# Nanobody mutations at a mixed polar and nonpolar site on a monooxygenase

A site that mixes nonpolar side chains with charged and polar groups poses a chemical problem: a binder must exclude water from the former while compensating the latter for the water they lose. The target here, a monooxygenase from Actinomycetes, presents such a site across helices, strands and loops. All structures and binding outcomes below are computational predictions, and none is measured experimentally.

Target sequence: MWAVIGVWDIDADAIEPLRDQLTLMASSKIGLPGFVHGTWTRDGHMIQVYADEADARRYHQAMIDQGAVEPPGVRNVVWAVAEVGAESDASGWTDRAGQHHPPTTSPEPPG

Starting nanobody: QVQLQESGGGLVAAGGSLRLSCAASGNLFPGMIVGWYRQAPGKERELVASIVGKDRTDYADSVKGRFTISRDNAKNTVYLAMASLKPEDTAVYYCAAVFPGPFAPPSMRDYKYKYWGQGTQVTVSS

Computed backbone of the complex, before any changes:
């Protein structure tokens, strides 16, 4: 999997208007080729994960090509693509090869 | 680089139906935000319908209930089904698209479209 990472510097008075738009910000990415999941923080950080490198790089490059317009008071700091090394959640973690590893639940020691 | 081509326009009697198609080239069309605009002679271009993400749609009040926007991602095509057509629907219809940026505008009507088709004429006779 491959991530597109965005970080922005956001003026204090620009944060509240973005709060009301978070649903459209997140939902508008559903249906992009290869999109797996995304997370948006209220203070301007974003990670979007794609199934493969080509899909991540196409989204990343498309924003550059179309000249994406930032809202007033918002300035880009990071716009990058990186390979996902591992992910985890409450059900376990997933390694680089995509293999899921459940949490250890055994209380029994070997000896 | 996205290129858009409209089709399906023509002359139709009032009360009739047409289906416009917007075919796209490019690798990301299934995820693009797509809007249909129309422009009648001497009037400002107006947004008629739009589709964002999987199933979020919006319509101008003047066409709500009569027009339906839909997409077929396998064919890289967006449709505008127009029913109960009226003479005031006569216009050049344009397909427009943009990739969804990291941020959303205040509403679906506020997207700024970057890619435009050449237009297709719809004429509704009384």
């Amino acid at each position: 999997m491959w991530a597109v990472i965005g970080v922005w510097d956001i003026d204090a008075d620009a944060i509240e208007p973005l709060r009301d738009q978070l649903t459209l910000m997140a939902s508008s990415k559903i249906g992009l080729p290869g999109f797996v999941h995304g997370t948006w923080t209220r203070d301007g950080h974003m990670i979007q994960v794609y199934a493969d490198e080509a899909d991540a790089r196409r989204y990343h490059q498309a924003m550059i090509d179309q000249g994406a317009v930032e809202p007033p008071g918002v300035r880009n700091v990071v716009w990058a693509v990186a390979e996902v090394g591992a992910e985890s959640d409450a059900s376990g973690w997933t390694d680089r090869a995509g293999q899921h590893h459940p949490p250890t639940t055994s209380p029994e020691p070997p000896g | 680089q996205v290129q858009l081509q409209e089709s399906g326009g023509g002359l139709v009697a009032a009360g009739g139906s047409l289906r416009l198609s917007c075919a796209a080239s490019g690798n990301l069309f299934p995820g693009m935000i797509v809007g249909w605009y129309r422009q009648a002679p001497g009037k400002e271009r107006e947004l008629v319908a739009s589709i964002v993400g999987k199933d979020r749609t919006d319509y101008a009040d003047s066409v709500k209930g009569r027009f339906t926007i839909s997409r077929d991602n396998a064919k890289n095509t967006v449709y505008l089904a127009m029913a109960s057509l009226k003479p005031e629907d006569t216009a050049v219809y344009y397909c427009a698209a943009v990739f969804p940026g990291p941020f959303a505008p205040p509403s679906m009507r506020d997207y700024k479209y970057k890619y435009w088709g050449q237009g297709t004429q719809v004429t509704v006779s009384s």

Numbering is sequential along each chain and follows no antibody scheme. Target residues are labelled as such; all others belong to the nanobody, whose binding loops are CDR1, CDR2 and CDR3. Each round mutates the current lead, initially the starting design.

## CDR3 and the neighbouring CDR1

Round 1 changes G to D at position 101 and P to I at position 106, and binding is expected to decrease relative to the current lead. In the lead, G101 hydrogen-bonds through its backbone to target K29, while P106 grazes target Q21. The variant has no reliable pose, so the cost cannot be traced to either CDR3 mutation. Both are dropped.

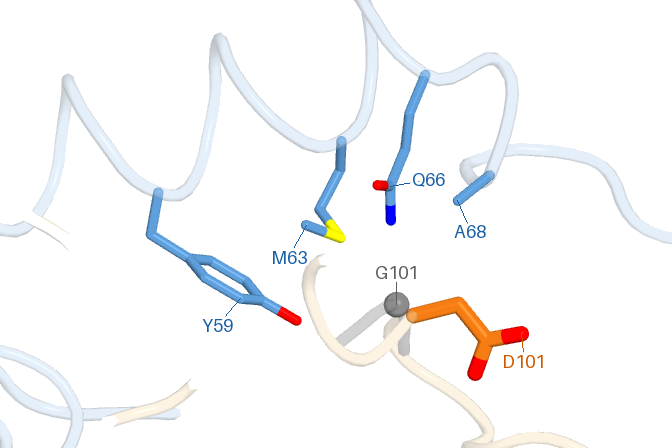
G to D at position 101 near target Y59, M63 and Q66, with the old side chain gray, the new one orange and target residues blue. Only one of the repeated predictions is pictured each time, with dashes for its possible hydrogen bonds; some don't hold up in repeat predictions, and the text doesn't count them.

With P to V at position 102 and Y to R at position 111 in round 2, predicted binding falls. P102 normally rests against target W8 and W79, and Y111 against target L24. Losing these rings may disturb nonpolar packing, but the variant cannot be placed with confidence, and the lead stands.

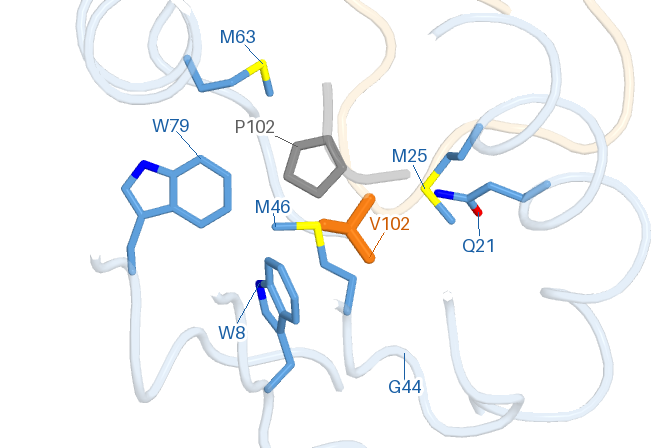
P to V at position 102, with target W8, M25, M46 and W79.

The round 3 variant, with L to W at position 28, G to H at position 31 and P to S at position 105, shows poorer modelled binding. L28 in CDR1 lies against target P33 and R58, whereas G31 and P105 make only marginal contact. Added bulk in CDR1 or a looser CDR3 could be responsible, though the uncertain pose settles nothing. None is kept.

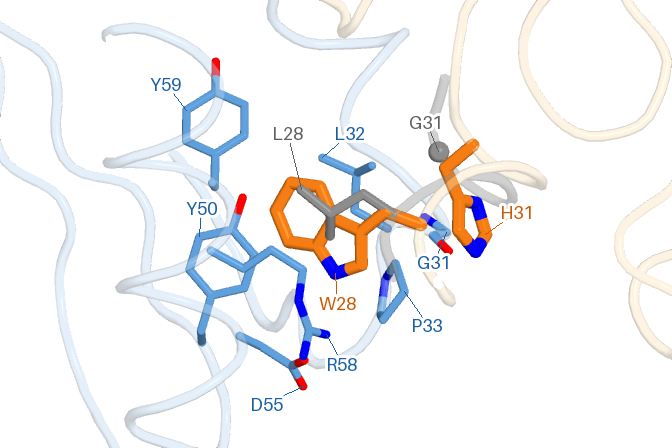
L to W at position 28 and G to H at position 31, near target L32, P33 and R58.

Round 4, V to T at position 98 with F to V at position 103, ranks below the current lead for predicted binding and is discarded. V98 only brushes target Q66, but F103 sits among target W8, L18, M25, P71 and V74. Valine is plausibly too small for that hydrophobic pocket, although its effect is not isolated and its placement is unresolved.

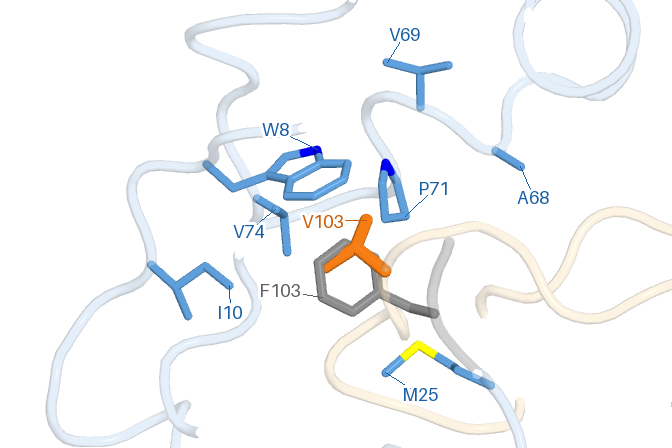
F to V at position 103, with target W8, M25, P71 and V74.

In round 5, with L to V at position 28 and Y to N at position 115, predicted recognition of the target is about the same. V28 keeps the contact with target R58 but loses target P33, and N115 gives up a faint contact with target Q66. These contacts appear dispensable, but without a gain the lead is unchanged.

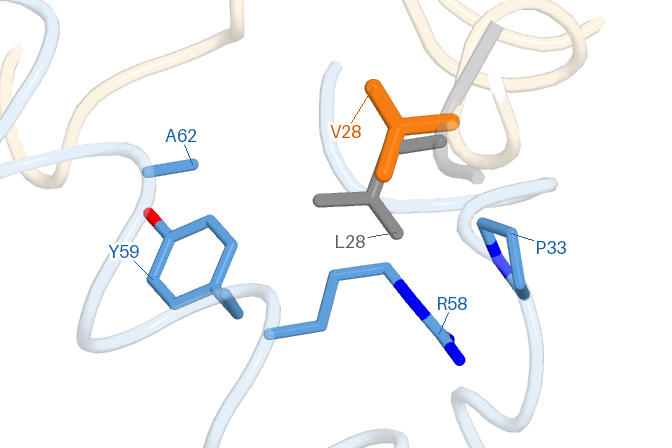
L to V at position 28, beside target P33 and R58.

Once round 6 introduces V to Q at position 98 and P to L at position 100, binding is expected to weaken. P100 meets target S28, K29 and L32, and its backbone hydrogen-bonds to target Y59. No dependable pose shows what becomes of these interactions, and the pair is set aside.

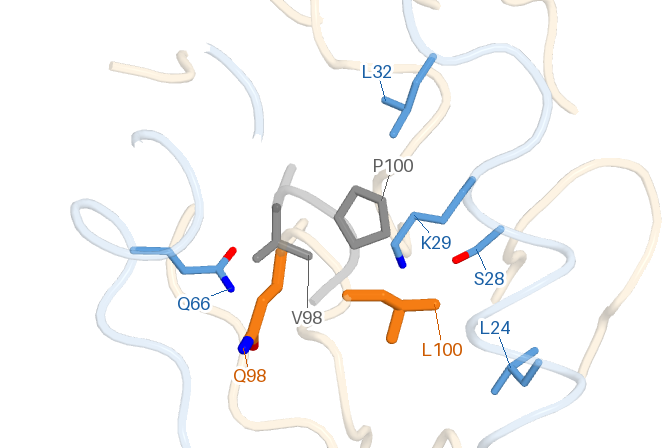
P to L at position 100 and V to Q at position 98, near target S28, K29, L32 and Q66.

With N to F at position 27, L to K at position 28 and G to F at position 101 in round 7, computed binding drops. N27 and L28 both lean on target R58, which might repel a lysine, while phenylalanine restricts the backbone freedom that G101 allows. These remain conjectures, since the variant's position is uncertain. The lead is retained.

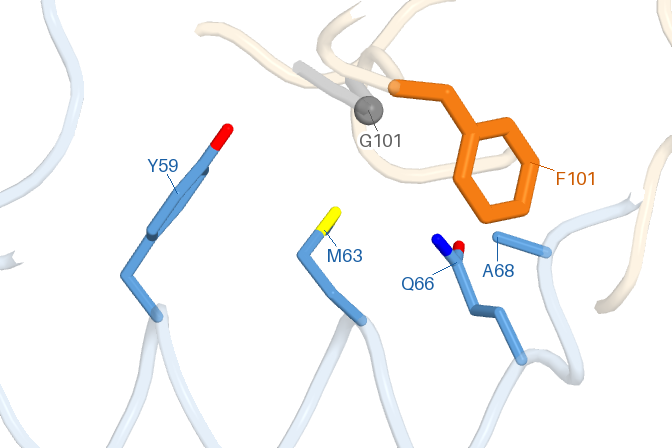
G to F at position 101, with target Y59, M63, Q66 and A68.

## CDR2 and the centre of CDR3

The round 8 variant, V to N at position 52 with V to Q at position 98, shows poorer predicted binding and is not kept. V52 in CDR2 covers target L24 and S28, a helical patch that may suit an amide less well. However, no trustworthy pose emerges, and Q98, shared with round 6, could also be responsible.

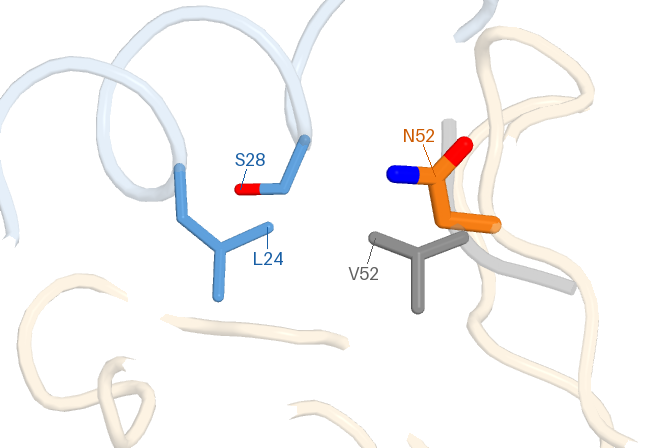
V to N at position 52, laid onto the earlier design's pose beside target L24 and S28.

Round 9 combines P to V at position 100, F to Y at position 103 and A to G at position 104, and ranks about level with the current lead for predicted binding. V100 contacts target L24, M25 and S28, with a backbone hydrogen bond to target K29. Y103 hydrogen-bonds to the backbone of target T41 and G44, while G104 loses alanine's packing against target L24 and M25. Gains and losses may cancel, and the starting design remains the lead.

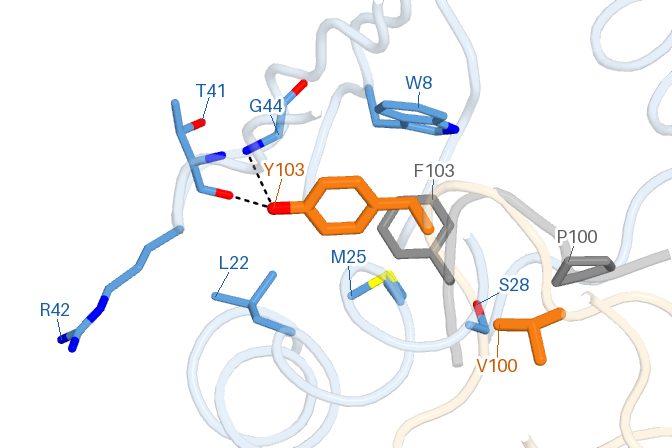
F to Y at position 103 and P to V at position 100, with target W8, M25, T41 and G44.

In round 10, with R to I at position 56, G to R at position 101 and P to Y at position 105, predicted recognition is better. Position 56 trades target S27 for target L24, a natural partner for isoleucine. R101 gives up glycine's bond to target K29, but reaches target A68 and hydrogen-bonds to the backbone of target M63. The Y105 backbone bonds to target Q21, which proline only skimmed. No single mutation can be credited, and all three enter the lead.

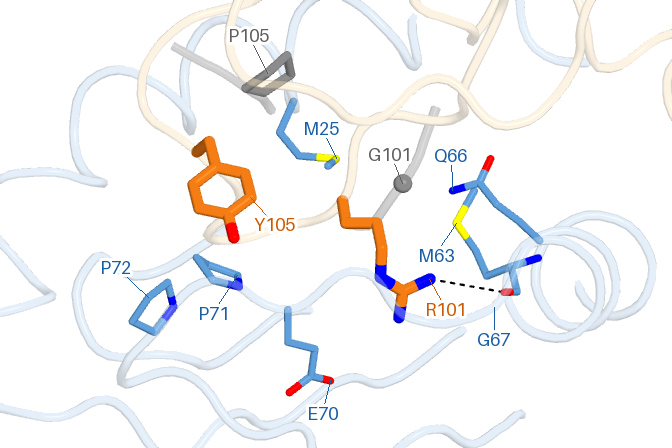
G to R at position 101 and P to Y at position 105, near target M63, G67 and P71.

Round 11 changes V to T at position 52 and Y to W at position 115, and binding is expected to decrease sharply. Threonine puts a hydroxyl where V52 meets target L24 and S28, while tryptophan enlarges a residue that hardly reaches target D65 and Q66. As in round 8, polarity at position 52 is suspect, but there is no reliable pose to explain so large a loss. Neither mutation is adopted.

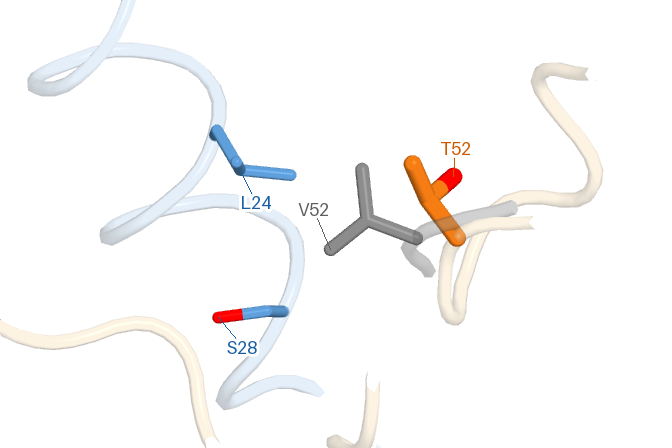
V to T at position 52, with target L24 and S28.

## The pocket around target W8 and its rim

With F to L at position 99 and F to Y at position 103 in round 12, predicted binding rises. L99 keeps the contact with target M63 and the backbone bond to target Q66, exchanging target A62 for target Y59. Y103 retains packing against target W8, I10 and L22 and adds hydrogen bonds to the backbone of target T41 and H45. Its hydroxyl plausibly satisfies polar groups within the pocket, although round 9 shows that this does not guarantee a gain. Both mutations carry forward.

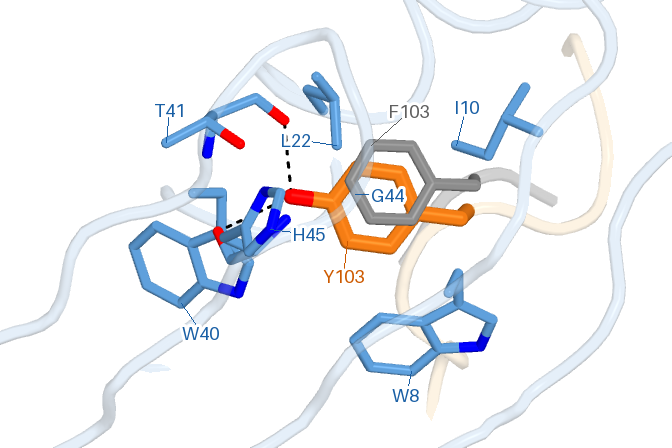
F to Y at position 103, among target W8, I10, L22, T41 and H45.

The round 13 variant, P to G at position 30 with A to D at position 104, shows better modelled binding and becomes the lead. G30 loosens proline's contact with target G31, and D104, like alanine, only skirts target L18, Q21 and P71. Elsewhere, Y105 gains target P71 and Y103 loses target W40. These contacts do not clearly explain the improvement.

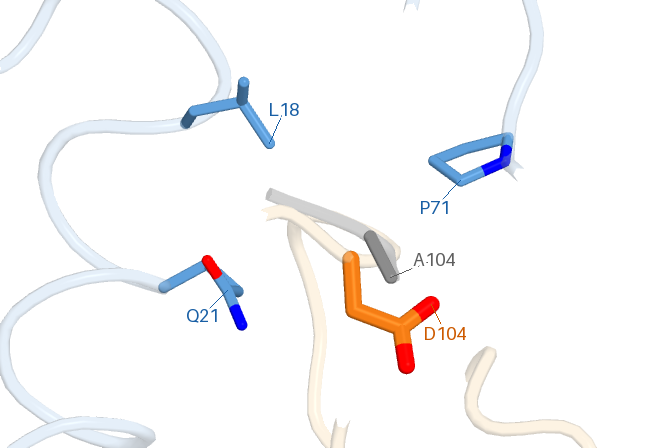
A to D at position 104, near target L18, Q21 and P71.

Round 14, P to A at position 102 with D to N at position 104, ranks below the current lead for predicted binding. Alanine gives up proline's close packing against target W8, M25 and M46, and R101 loses a backbone bond to target Q21. N104 gains contact with target E70 and a hydrogen bond to the backbone of target V69, apparently too little to compensate. Together with round 2, this suggests that P102 supplies both packing and loop shape. The lead stands.

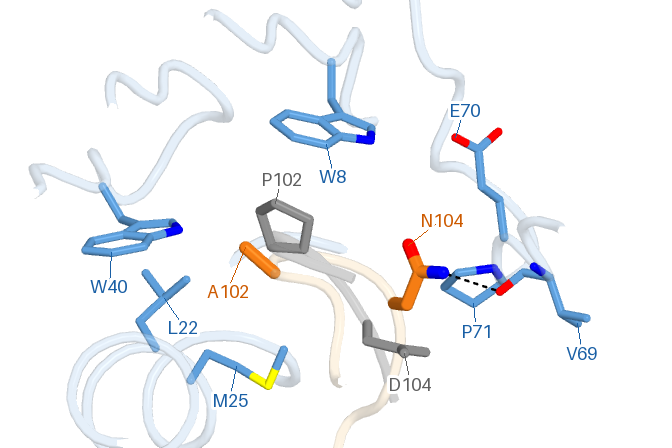
P to A at position 102 and D to N at position 104, with target W8, M25, V69 and E70.

In round 15, with P to I at position 100 alone, predicted recognition improves. I100 preserves the backbone bond to target K29 and adds packing against target M25, whose flexible nonpolar chain may accommodate a branched partner. Nearby, L99 shifts from target Y59 to target A62, and D104 and Y111 settle against target Q21, although Y111 loses its hydrogen bond there. The gain belongs to this mutation, which is kept.

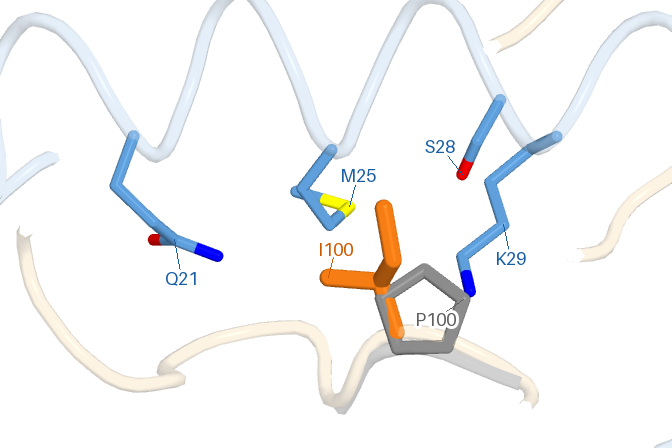
P to I at position 100, beside target Q21, M25, S28 and K29.

Once round 16 introduces R to S at position 101 and K to P at position 114, binding is expected to fall far below that of the current lead. In the lead, R101 lies along target M63 and V69 and hydrogen-bonds to the backbone of target G67 and V69. The much shorter serine makes only glancing contact with target M25 and M63. Position 114 touches target Q66 either way, so losing arginine is the likelier cause, though proline could also distort the loop. Both are rejected.

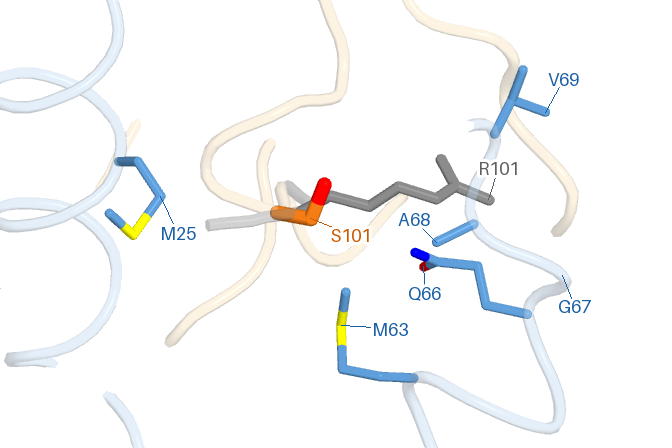
R to S at position 101, with target M25, M63, G67 and V69.

## The whole interface

The best design is the lead from round 15, with far better predicted binding than the start. It carries the new residues G30, I56, L99, I100, R101, Y103, D104 and Y105, and its interface is modelled with confidence.

Final sequence: QVQLQESGGGLVAAGGSLRLSCAASGNLFGGMIVGWYRQAPGKERELVASIVGKDITDYADSVKGRFTISRDNAKNTVYLAMASLKPEDTAVYYCAAVLIRPYDYPSMRDYKYKYWGQGTQVTVSS

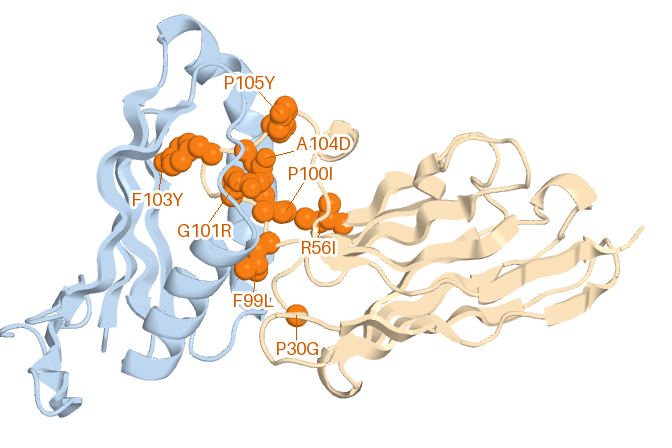
The final complex, with the target pale blue, the nanobody pale orange and side chains that differ from the start shown as orange spheres.

The predictions favor an interface carried by CDR3 positions 99 to 103. Nonpolar side chains at 99 and 100 cover target M63 and M25, with I100 the only individually isolated gain. Position 101 appears to want arginine's long reach and hydrogen-bond donors for the target's loop backbone. Proline at 102 rests on target W8, and tyrosine at 103 combines aromatic packing with bonds to the target's strand backbone. Nonpolar V52 and I56 support this core at target L24.

The predictions disfavor variants with polar residues at 52 or 98, valine at 103, valine or alanine at 102, or aspartate, phenylalanine or serine at 101. Each of these is tested only alongside other mutations, so the individual warnings remain inferences.